# Reshaping a minibinder against a DUF6174 protein

Our starting design was a 78-residue minibinder that laid its first strand alongside a strand of the target, with a helix resting nearby. The target was a DUF6174 domain-containing protein from Bacterioplanoides sp.

Target sequence: MKSSYLMLMLGITTGCSWLAHSPAEAPENYTMRVTQQCFCHPQFSGPFDIEIRQGAPYRAVRSSDGKAIPLSWVGNEVPDLAVIMRRIQQAEAQAAYQLEINWSDEAGIPSSVYIDRSEMIADDEVTYRIENFQRL

Starting binder: MRLRIRRAPDGRPRRLAPDAGSYRFTSTDGSVYEPYLRLNGDEVLYIRVEKDPDDDDAAALELLRRTFDRYAARLLAA

Modelled complex:
Amino acid sequence: MKSSYLMLMLGITTGCSWLAHSPAEAPENYTMRVTQQCFCHPQFSGPFDIEIRQGAPYRAVRSSDGKAIPLSWVGNEVPDLAVIMRRIQQAEAQAAYQLEINWSDEAGIPSSVYIDRSEMIADDEVTYRIENFQRL
Amino acid sequence: MRLRIRRAPDGRPRRLAPDAGSYRFTSTDGSVYEPYLRLNGDEVLYIRVEKDPDDDDAAALELLRRTFDRYAARLLAA
Repeated sequence: MKSSYLMLMLGITTGCSWLAHSPAEAPENYTMRVTQQCFCHPQFSGPFDIEIRQGAPYRAVRSSDGKAIPLSWVGNEVPDLAVIMRRIQQAEAQAAYQLEINWSDEAGIPSSVYIDRSEMIADDEVTYRIENFQRL
Repeated sequence: MRLRIRRAPDGRPRRLAPDAGSYRFTSTDGSVYEPYLRLNGDEVLYIRVEKDPDDDDAAALELLRRTFDRYAARLLAA
């Protein structure tokens, strides 16, 4: 009786990690360096080193000089991983003109994402870059 | 590994049809699959997965299949 239950538990933990580029959920606790290229104010381009704890911004600095940025930017003008994953979902749902996702040799977390929502609108494309991703 | 999806208007230089089940994956390193869908109306989607040499072949094919199935499901829902 108990051995068949254990076999089911062992079968669940493998094979899904590269599917984490399917945007189920961002980890609750992590650090990363994020850069975005957009038609937005250059102060939000980064790179920024951000730390998320319990799903909320905990610390964030501009990578170039280590100076703190407002935590209220993180998840808004400065994308965290949850925002980037939501943008991928939206691009797929809205059949964006072009969507490109690159993964590093670590499964699950994109190293870059490019979205161009409309061929006819020149200023609605964005690129996200993620570096130094670490779960805490 | 890279996933690229590009939408194009139906330009009609040649007839395109869904190639169901033809995820051809050559086991040579850097092999590229680029299936397409003719969506309802005038849209054509190109879906491409590029595998790095150390990526698993089955993982690349599964990513391609899931992406194709997500877009095909939207066609059926419309």

Binder residues 1, 3, 5 and 7 made backbone hydrogen bonds to target Trp103, Ile101, Leu99 and Tyr97, respectively. The binder's helix contributed Leu63, Arg70, Tyr71 and Arg74. Every structure and binding effect you will meet here was computed, not measured. In each round, a script mutated the best design so far, the incumbent.

## 1. R2K, L63P and R74D

Binder Arg2 lay against target Asn102, Leu63 against target His21 and Trp103, and Arg74 against target Ala93. When we put in these three mutations, predicted affinity fell sharply, and the incumbent stayed. No reliable pose emerged. Proline may have disrupted the helix, but we could not separate the three effects.

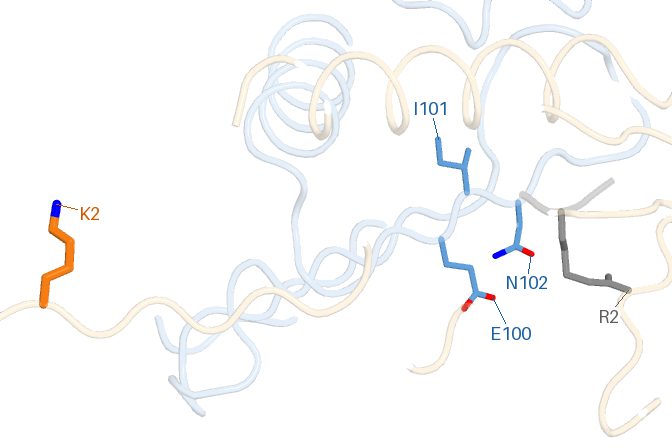
R2K laid onto the earlier pose near target Glu100, Ile101 and Asn102, with the old side chain gray, the new one orange and target residues blue. In every panel, a dashed line is a polar contact in that particular model; some don't hold up in repeat predictions, and the text doesn't count them.

## 2. R4E, I5V and Y71F

Binder Arg4 formed a salt bridge with target Glu100, Ile5 paired with and packed on target Leu99, and Tyr71 touched target Glu92. Here was the deal with this variant: it was predicted to bind far worse, and we dropped it. Its placement was uncertain. R4E could have turned attraction into repulsion, though it was not tested alone.

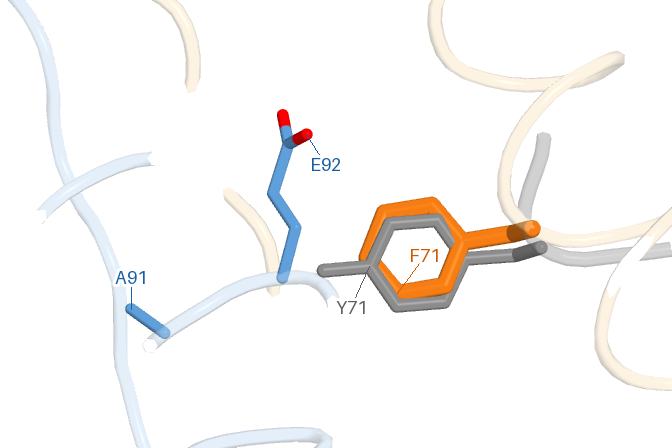
Y71F laid onto the earlier pose near target Ala91 and Glu92.

## 3. R74A and A78Q

Binder Arg74 rested on target Ala93, while Ala78 had no steady contact. The computed verdict was stabilizing for binding, and the pair became the incumbent. The pose shifted, with Ala74 touching target Ala93 and Ala95 and Gln78 still free. Binder Met1 gained packing on target Trp103, and Tyr71 reached target Ala95 and hydrogen-bonded to the target's Ala96 backbone. Perhaps a small side chain let the helix settle closer, although either mutation could have contributed.

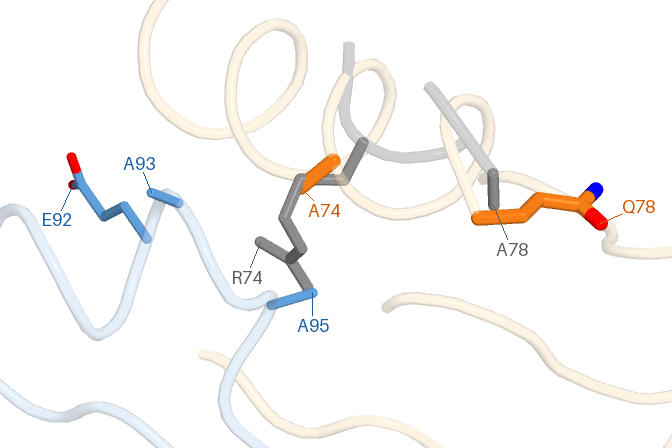
R74A and A78Q near target Glu92, Ala93 and Ala95, with the old binder laid onto the new pose.

## 4. R6P

Binder Arg6, in the pairing strand, lay against target Gln98. With proline there, predicted affinity plunged, so the incumbent held. The model found no convincing pose. Proline lacks an amide hydrogen and restricts the backbone, which probably distorted the strand.

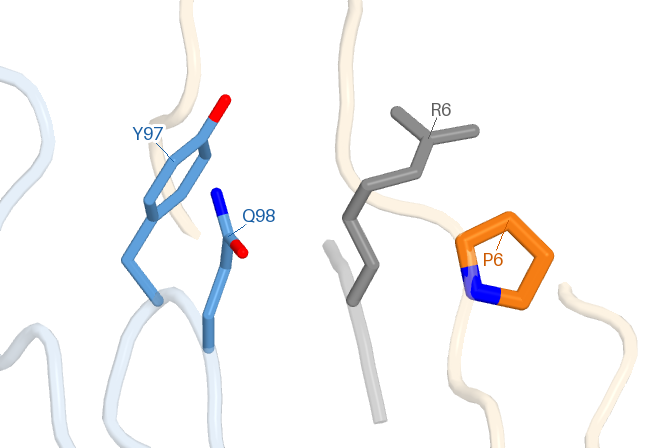
R6P laid onto the earlier pose near target Tyr97 and Gln98.

## 5. M1W, L3Y and R66Y

Binder Met1 and Leu3 both paired with the target strand and packed on its Trp103, while Arg66 touched target Trp18. This variant was expected to bind much worse and was discarded. It had no dependable pose. Three new aromatic rings may have crowded the interface.

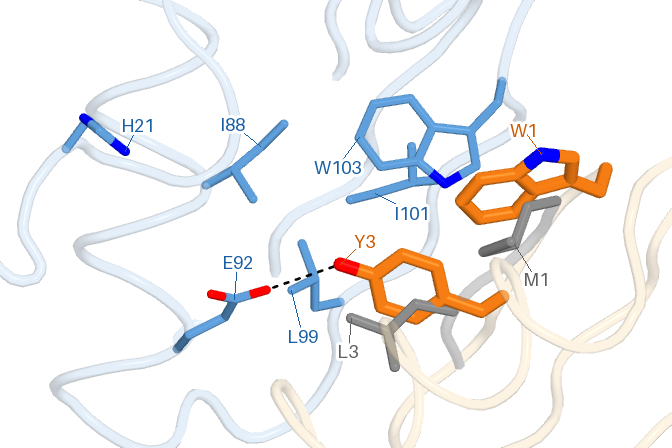
L3Y and M1W with target His21, Leu99, Ile101 and Trp103.

## 6. R66V

Now binder Arg66, the neighbor of target Trp18, changed alone. The predicted verdict was neutral, leaving the incumbent in place. Val66 touched target Ser17 instead, as did binder Arg70, and binder Pro9 met target Tyr97. The original contact seemed replaceable.

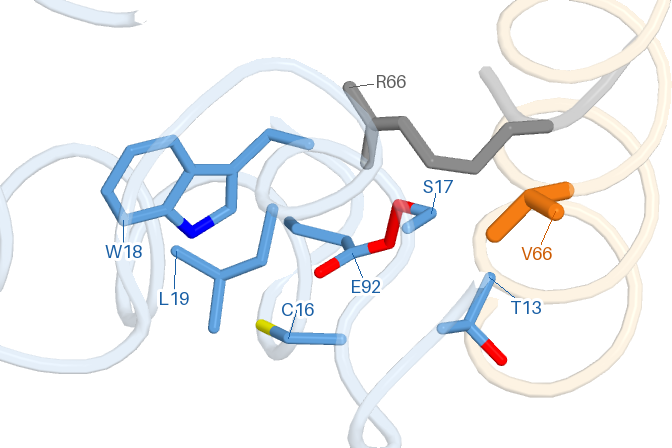
R66V with target Ser17, Trp18 and Leu19.

## 7. M1I and Y71S

Binder Met1 paired with and packed on target Trp103. Tyr71 covered target Glu92 and Ala95 and bonded to the target's Ala96 backbone. When both were replaced, modelled affinity dropped steeply, and we kept the incumbent. No pose could be trusted. Serine was probably too short to stand in for tyrosine, but M1I may also have mattered.

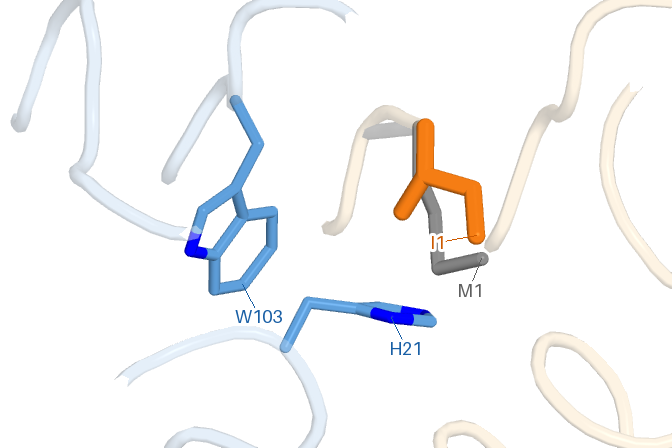
M1I with target His21 and Trp103.

## 8. I5G

Binder Ile5 met target Leu99 through both backbone and side chain. The glycine variant was predicted to bind far worse and was set aside. The model could not place it securely. Glycine likely cost both hydrophobic packing and strand stiffness.

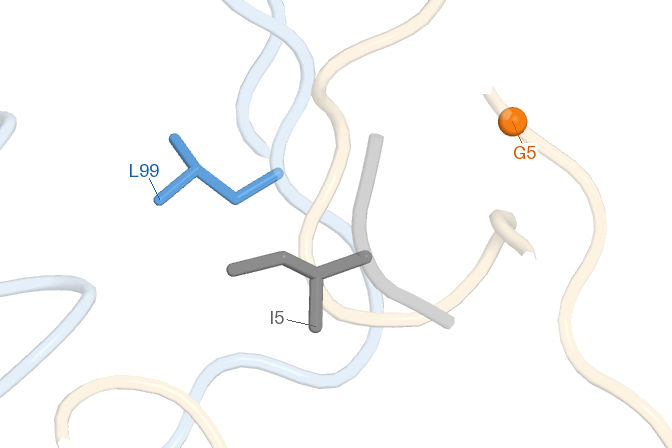
I5G laid onto the earlier pose near target Leu99.

## 9. R66K

Binder Arg66, lying on target Trp18, became lysine. The computed verdict was neutral, and the incumbent remained. Lys66 only grazed target Ser17, while binder Arg70 gained packing on target Glu92. With valine and lysine both tolerated, this position appeared undemanding.

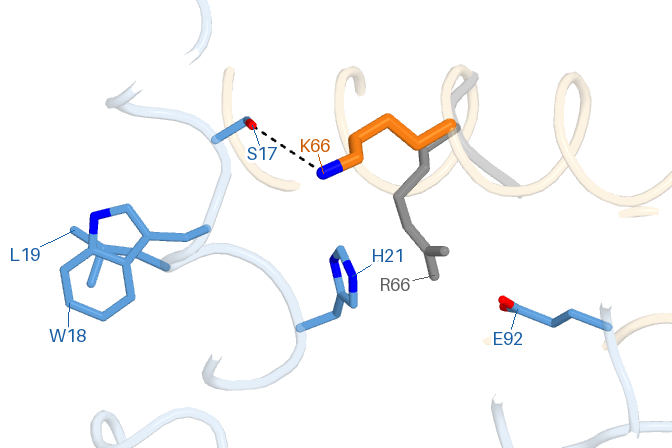
R66K with target Ser17, Trp18 and Leu19.

## 10. I5V

We returned to binder Ile5, the partner of target Leu99. With valine alone, predicted affinity rose, giving a new incumbent. Val5 kept the backbone bond and the packing. Binder Arg4 gained packing on target Glu100, and Arg70 on target Glu92, while Arg2 lost a salt bridge to target Glu100. Valine's smaller, still strand-friendly side chain may have fitted more comfortably. This also pointed to the other mutations as the trouble in round 2.

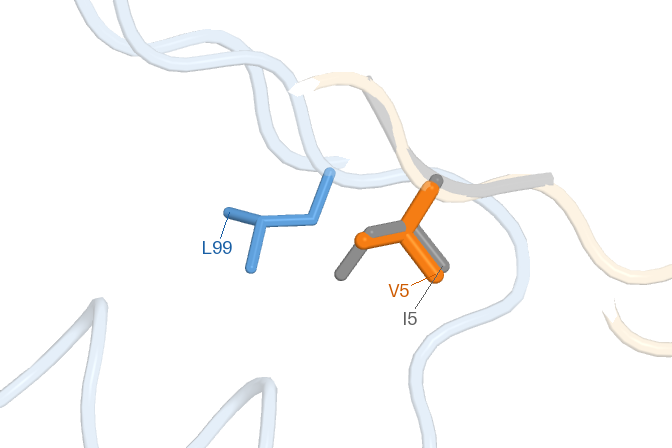
I5V with target Leu99.

## 11. L63G, R70N and Q78H

Binder Leu63 packed on target Trp103, Arg70 formed a salt bridge with target Glu92, and Gln78 brushed target Gln94 and Ala95. This variant was expected to bind much worse, so we left it behind. Its pose was unresolved. Losing a hydrophobic contact and a charge pair together offered a plausible explanation.

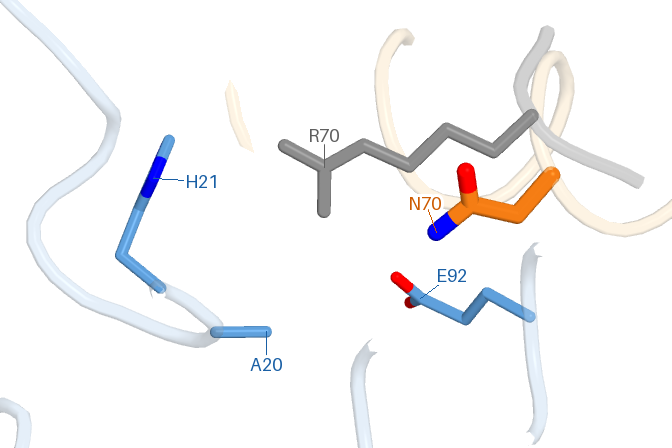
R70N laid onto the earlier pose near target Ala20, His21 and Glu92.

## 12. D10V, R12E and V44A

Binder Asp10 and Arg12 sat in a loop and Val44 in the fourth strand, none steadily touching the target. The predicted verdict was stabilizing, and all three were carried forward. The pose moved, yet the new residues also stayed off the target, so contacts did not explain the gain.

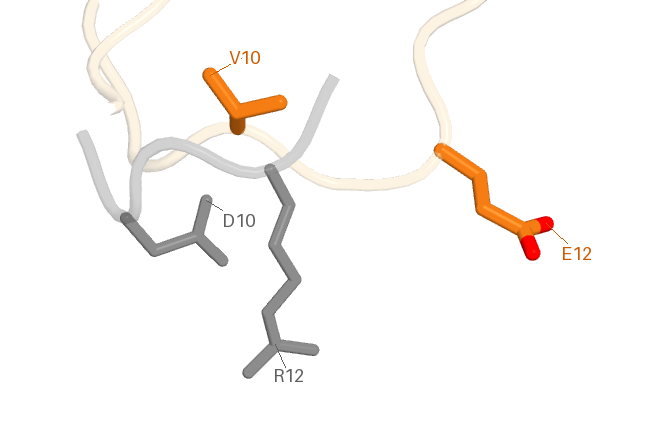
R12E and D10V, with the old binder laid onto the new pose and no target residue close enough to draw.

## 13. T26V

Binder Thr26, in the second strand, had no lasting target contact. When we put valine there, computed affinity held, and so did the incumbent. The pose shifted, but Val26 remained clear of the target, consistent with a harmless swap between similar shapes.

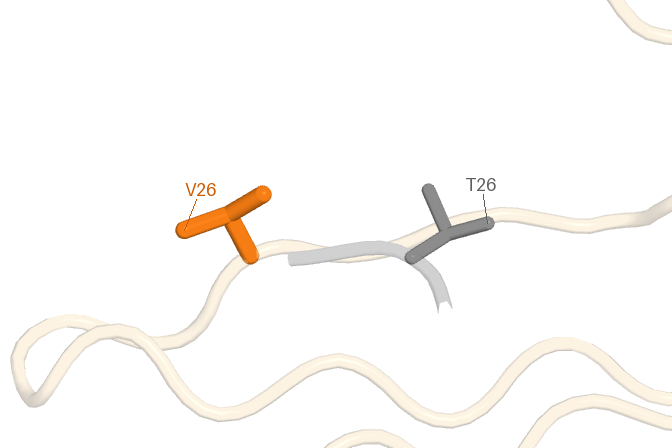
T26V, with the old binder laid onto the new pose and no target residue near enough to show.

## 14. P35L

Binder Pro35, in the third strand, likewise lacked a steady contact. The leucine variant was predicted to bind better and became the incumbent. The pose shifted without Leu35 gaining a stable partner. Removing proline may have regularized the binder's own sheet.

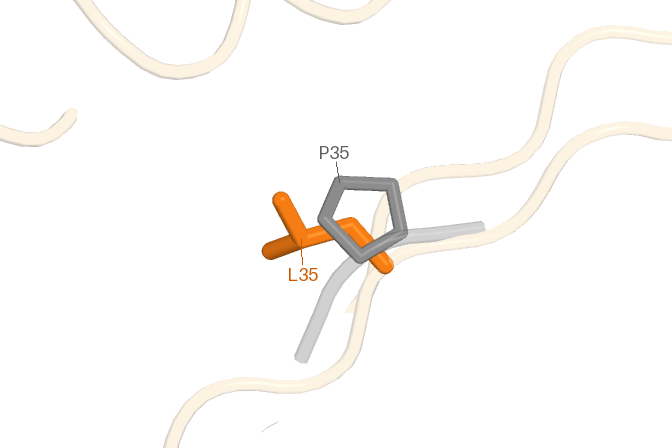
P35L, with no target residue close enough to draw.

## 15. M1F, E62M, L63K and R70A

Binder Met1 paired with target Trp103, Leu63 packed on it, Arg70 bridged to target Glu92, and Glu62 had no steady partner. The computed verdict was strongly destabilizing, and the set was dropped. No credible pose appeared. As in round 11, Leu63 and Arg70 had gone together, making them suspects without isolating either.

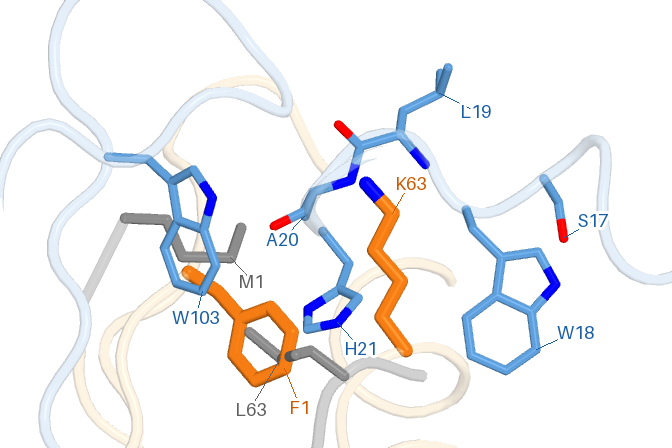
M1F and L63K laid onto the earlier pose near target Trp18, His21 and Trp103.

## 16. A59L

Binder Ala59, in the helix, made no steady target contact. With leucine in its place, predicted affinity stayed about level, and the incumbent stood. In a shifted pose, Leu59 reached target Leu19, but binder Arg2 lost its salt bridge to target Glu100, which had reappeared since round 10. The gain and loss may have cancelled.

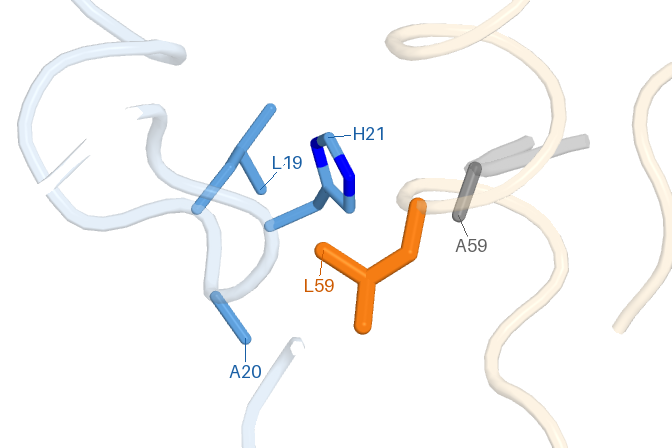
A59L with target Leu19, Ala20 and His21.

## 17. A8I, A17P, A59E and L61E

Binder Ala8 in the first strand, Ala17 in a loop, and Ala59 and Leu61 in the helix all lacked steady target contacts. This variant was expected to bind better and took over as incumbent. The pose shifted, and of the four only Glu59 touched the target, at Leu19. Binder Arg2 again lost its bridge to target Glu100. A similar trade had been neutral in round 16, so contacts alone did not explain the improvement.

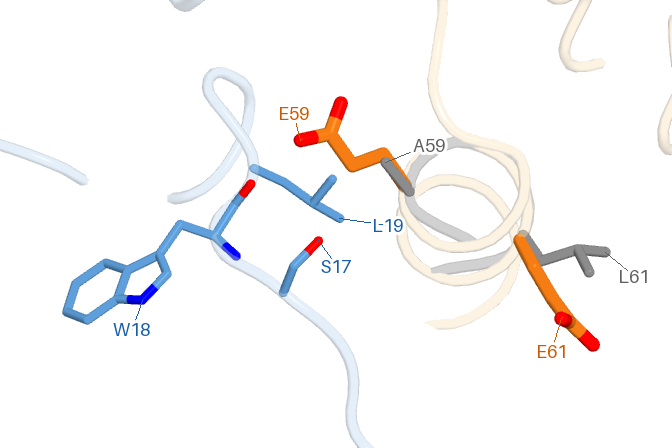
A59E and L61E near target Ser17, Trp18 and Leu19, with the old binder laid onto the new pose.

## 18. Y71Q

Binder Tyr71 packed on target Glu92, Ala95 and Ala96 and bonded to the last one's backbone. The predicted verdict on glutamine was strongly destabilizing, and tyrosine stayed. Gln71 merely skimmed target Glu92 and Ala95. As the pose moved, binder Arg6 met target Gln98, but Val5 lost its packing on target Leu99. The ring and its hydroxyl had apparently anchored the helix.

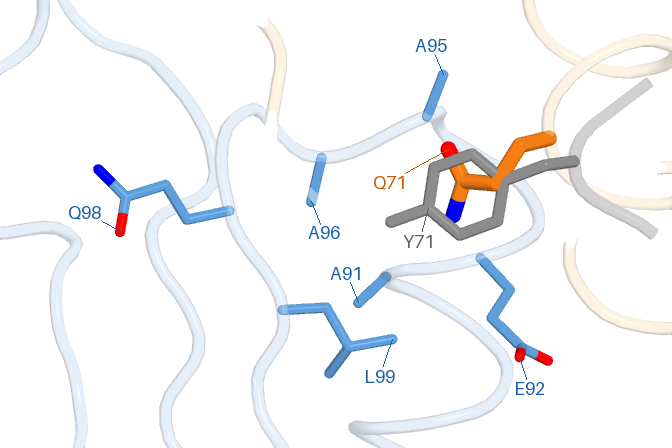
Y71Q with target Glu92, Ala95, Ala96 and Leu99.

## 19. L3E

Binder Leu3 paired with target Ile101 and packed on both it and target Trp103. When we put in glutamate, modelled affinity fell heavily, and the incumbent remained. Glu3 kept its contacts with target Ile101 and hydrogen-bonded to target Trp103, but sat near the like charge of target Glu92. The pose shifted, with binder Arg6 touching target Gln98 and Leu63 losing target Trp103. Repulsion and poorer hydrophobic packing probably outweighed the new bond.

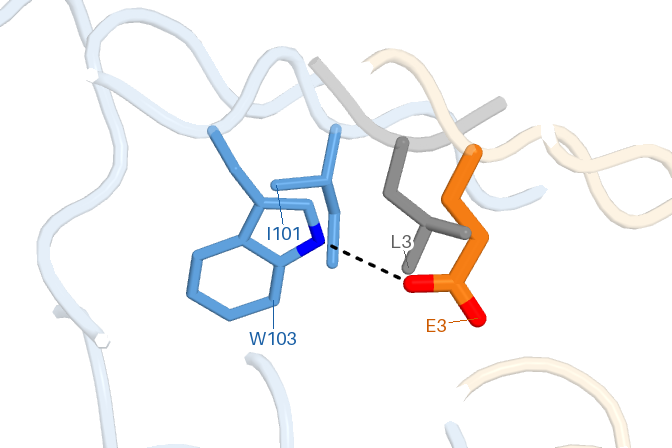
L3E with target Ile101 and Trp103.

## What this target wants

The best design came from round 17, with a confidently modelled interface and far better predicted binding than the start. It carried I5V, A8I, D10V, R12E, A17P, P35L, V44A, A59E, L61E, R74A and A78Q.

Final binder: MRLRVRRIPVGEPRRLPPDAGSYRFTSTDGSVYELYLRLNGDEALYIRVEKDPDDDDAEAEELLRRTFDRYAAALLAQ

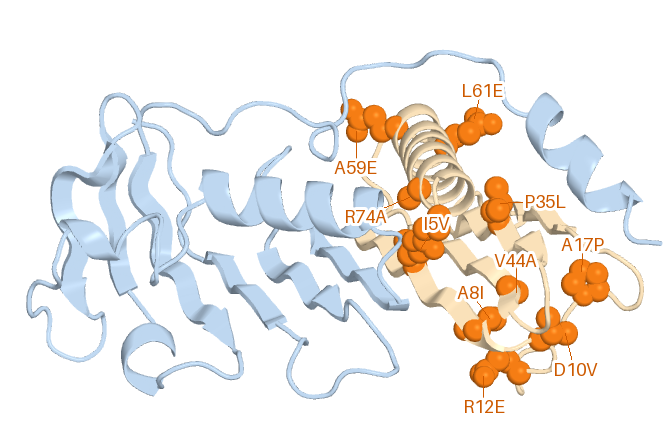
The final complex, with the target pale blue, the binder pale orange and side chains that differ from the start as orange spheres.

The predictions favored an intact binder strand paired along target Tyr97 to Trp103. They preferred hydrophobic leucine at binder position 3, against target Ile101 and Trp103, and compact valine at 5, against target Leu99. In the final model, binder Arg4 and Arg6 both formed salt bridges with target Glu100.

On the binder's helix, the clearest preference was for Tyr71, spanning target Glu92, Ala95 and Ala96. Leu63 on target Trp103, Arg70 opposite target Glu92 and a small Ala74 beside target Ala93 also looked useful, though none was tested alone. Position 66 was tolerant, and mutations away from the interface could help.

Above all, the predictions favored keeping proline and glycine out of the pairing strand, keeping negative charge away from binder position 3, and preserving the tyrosine at 71.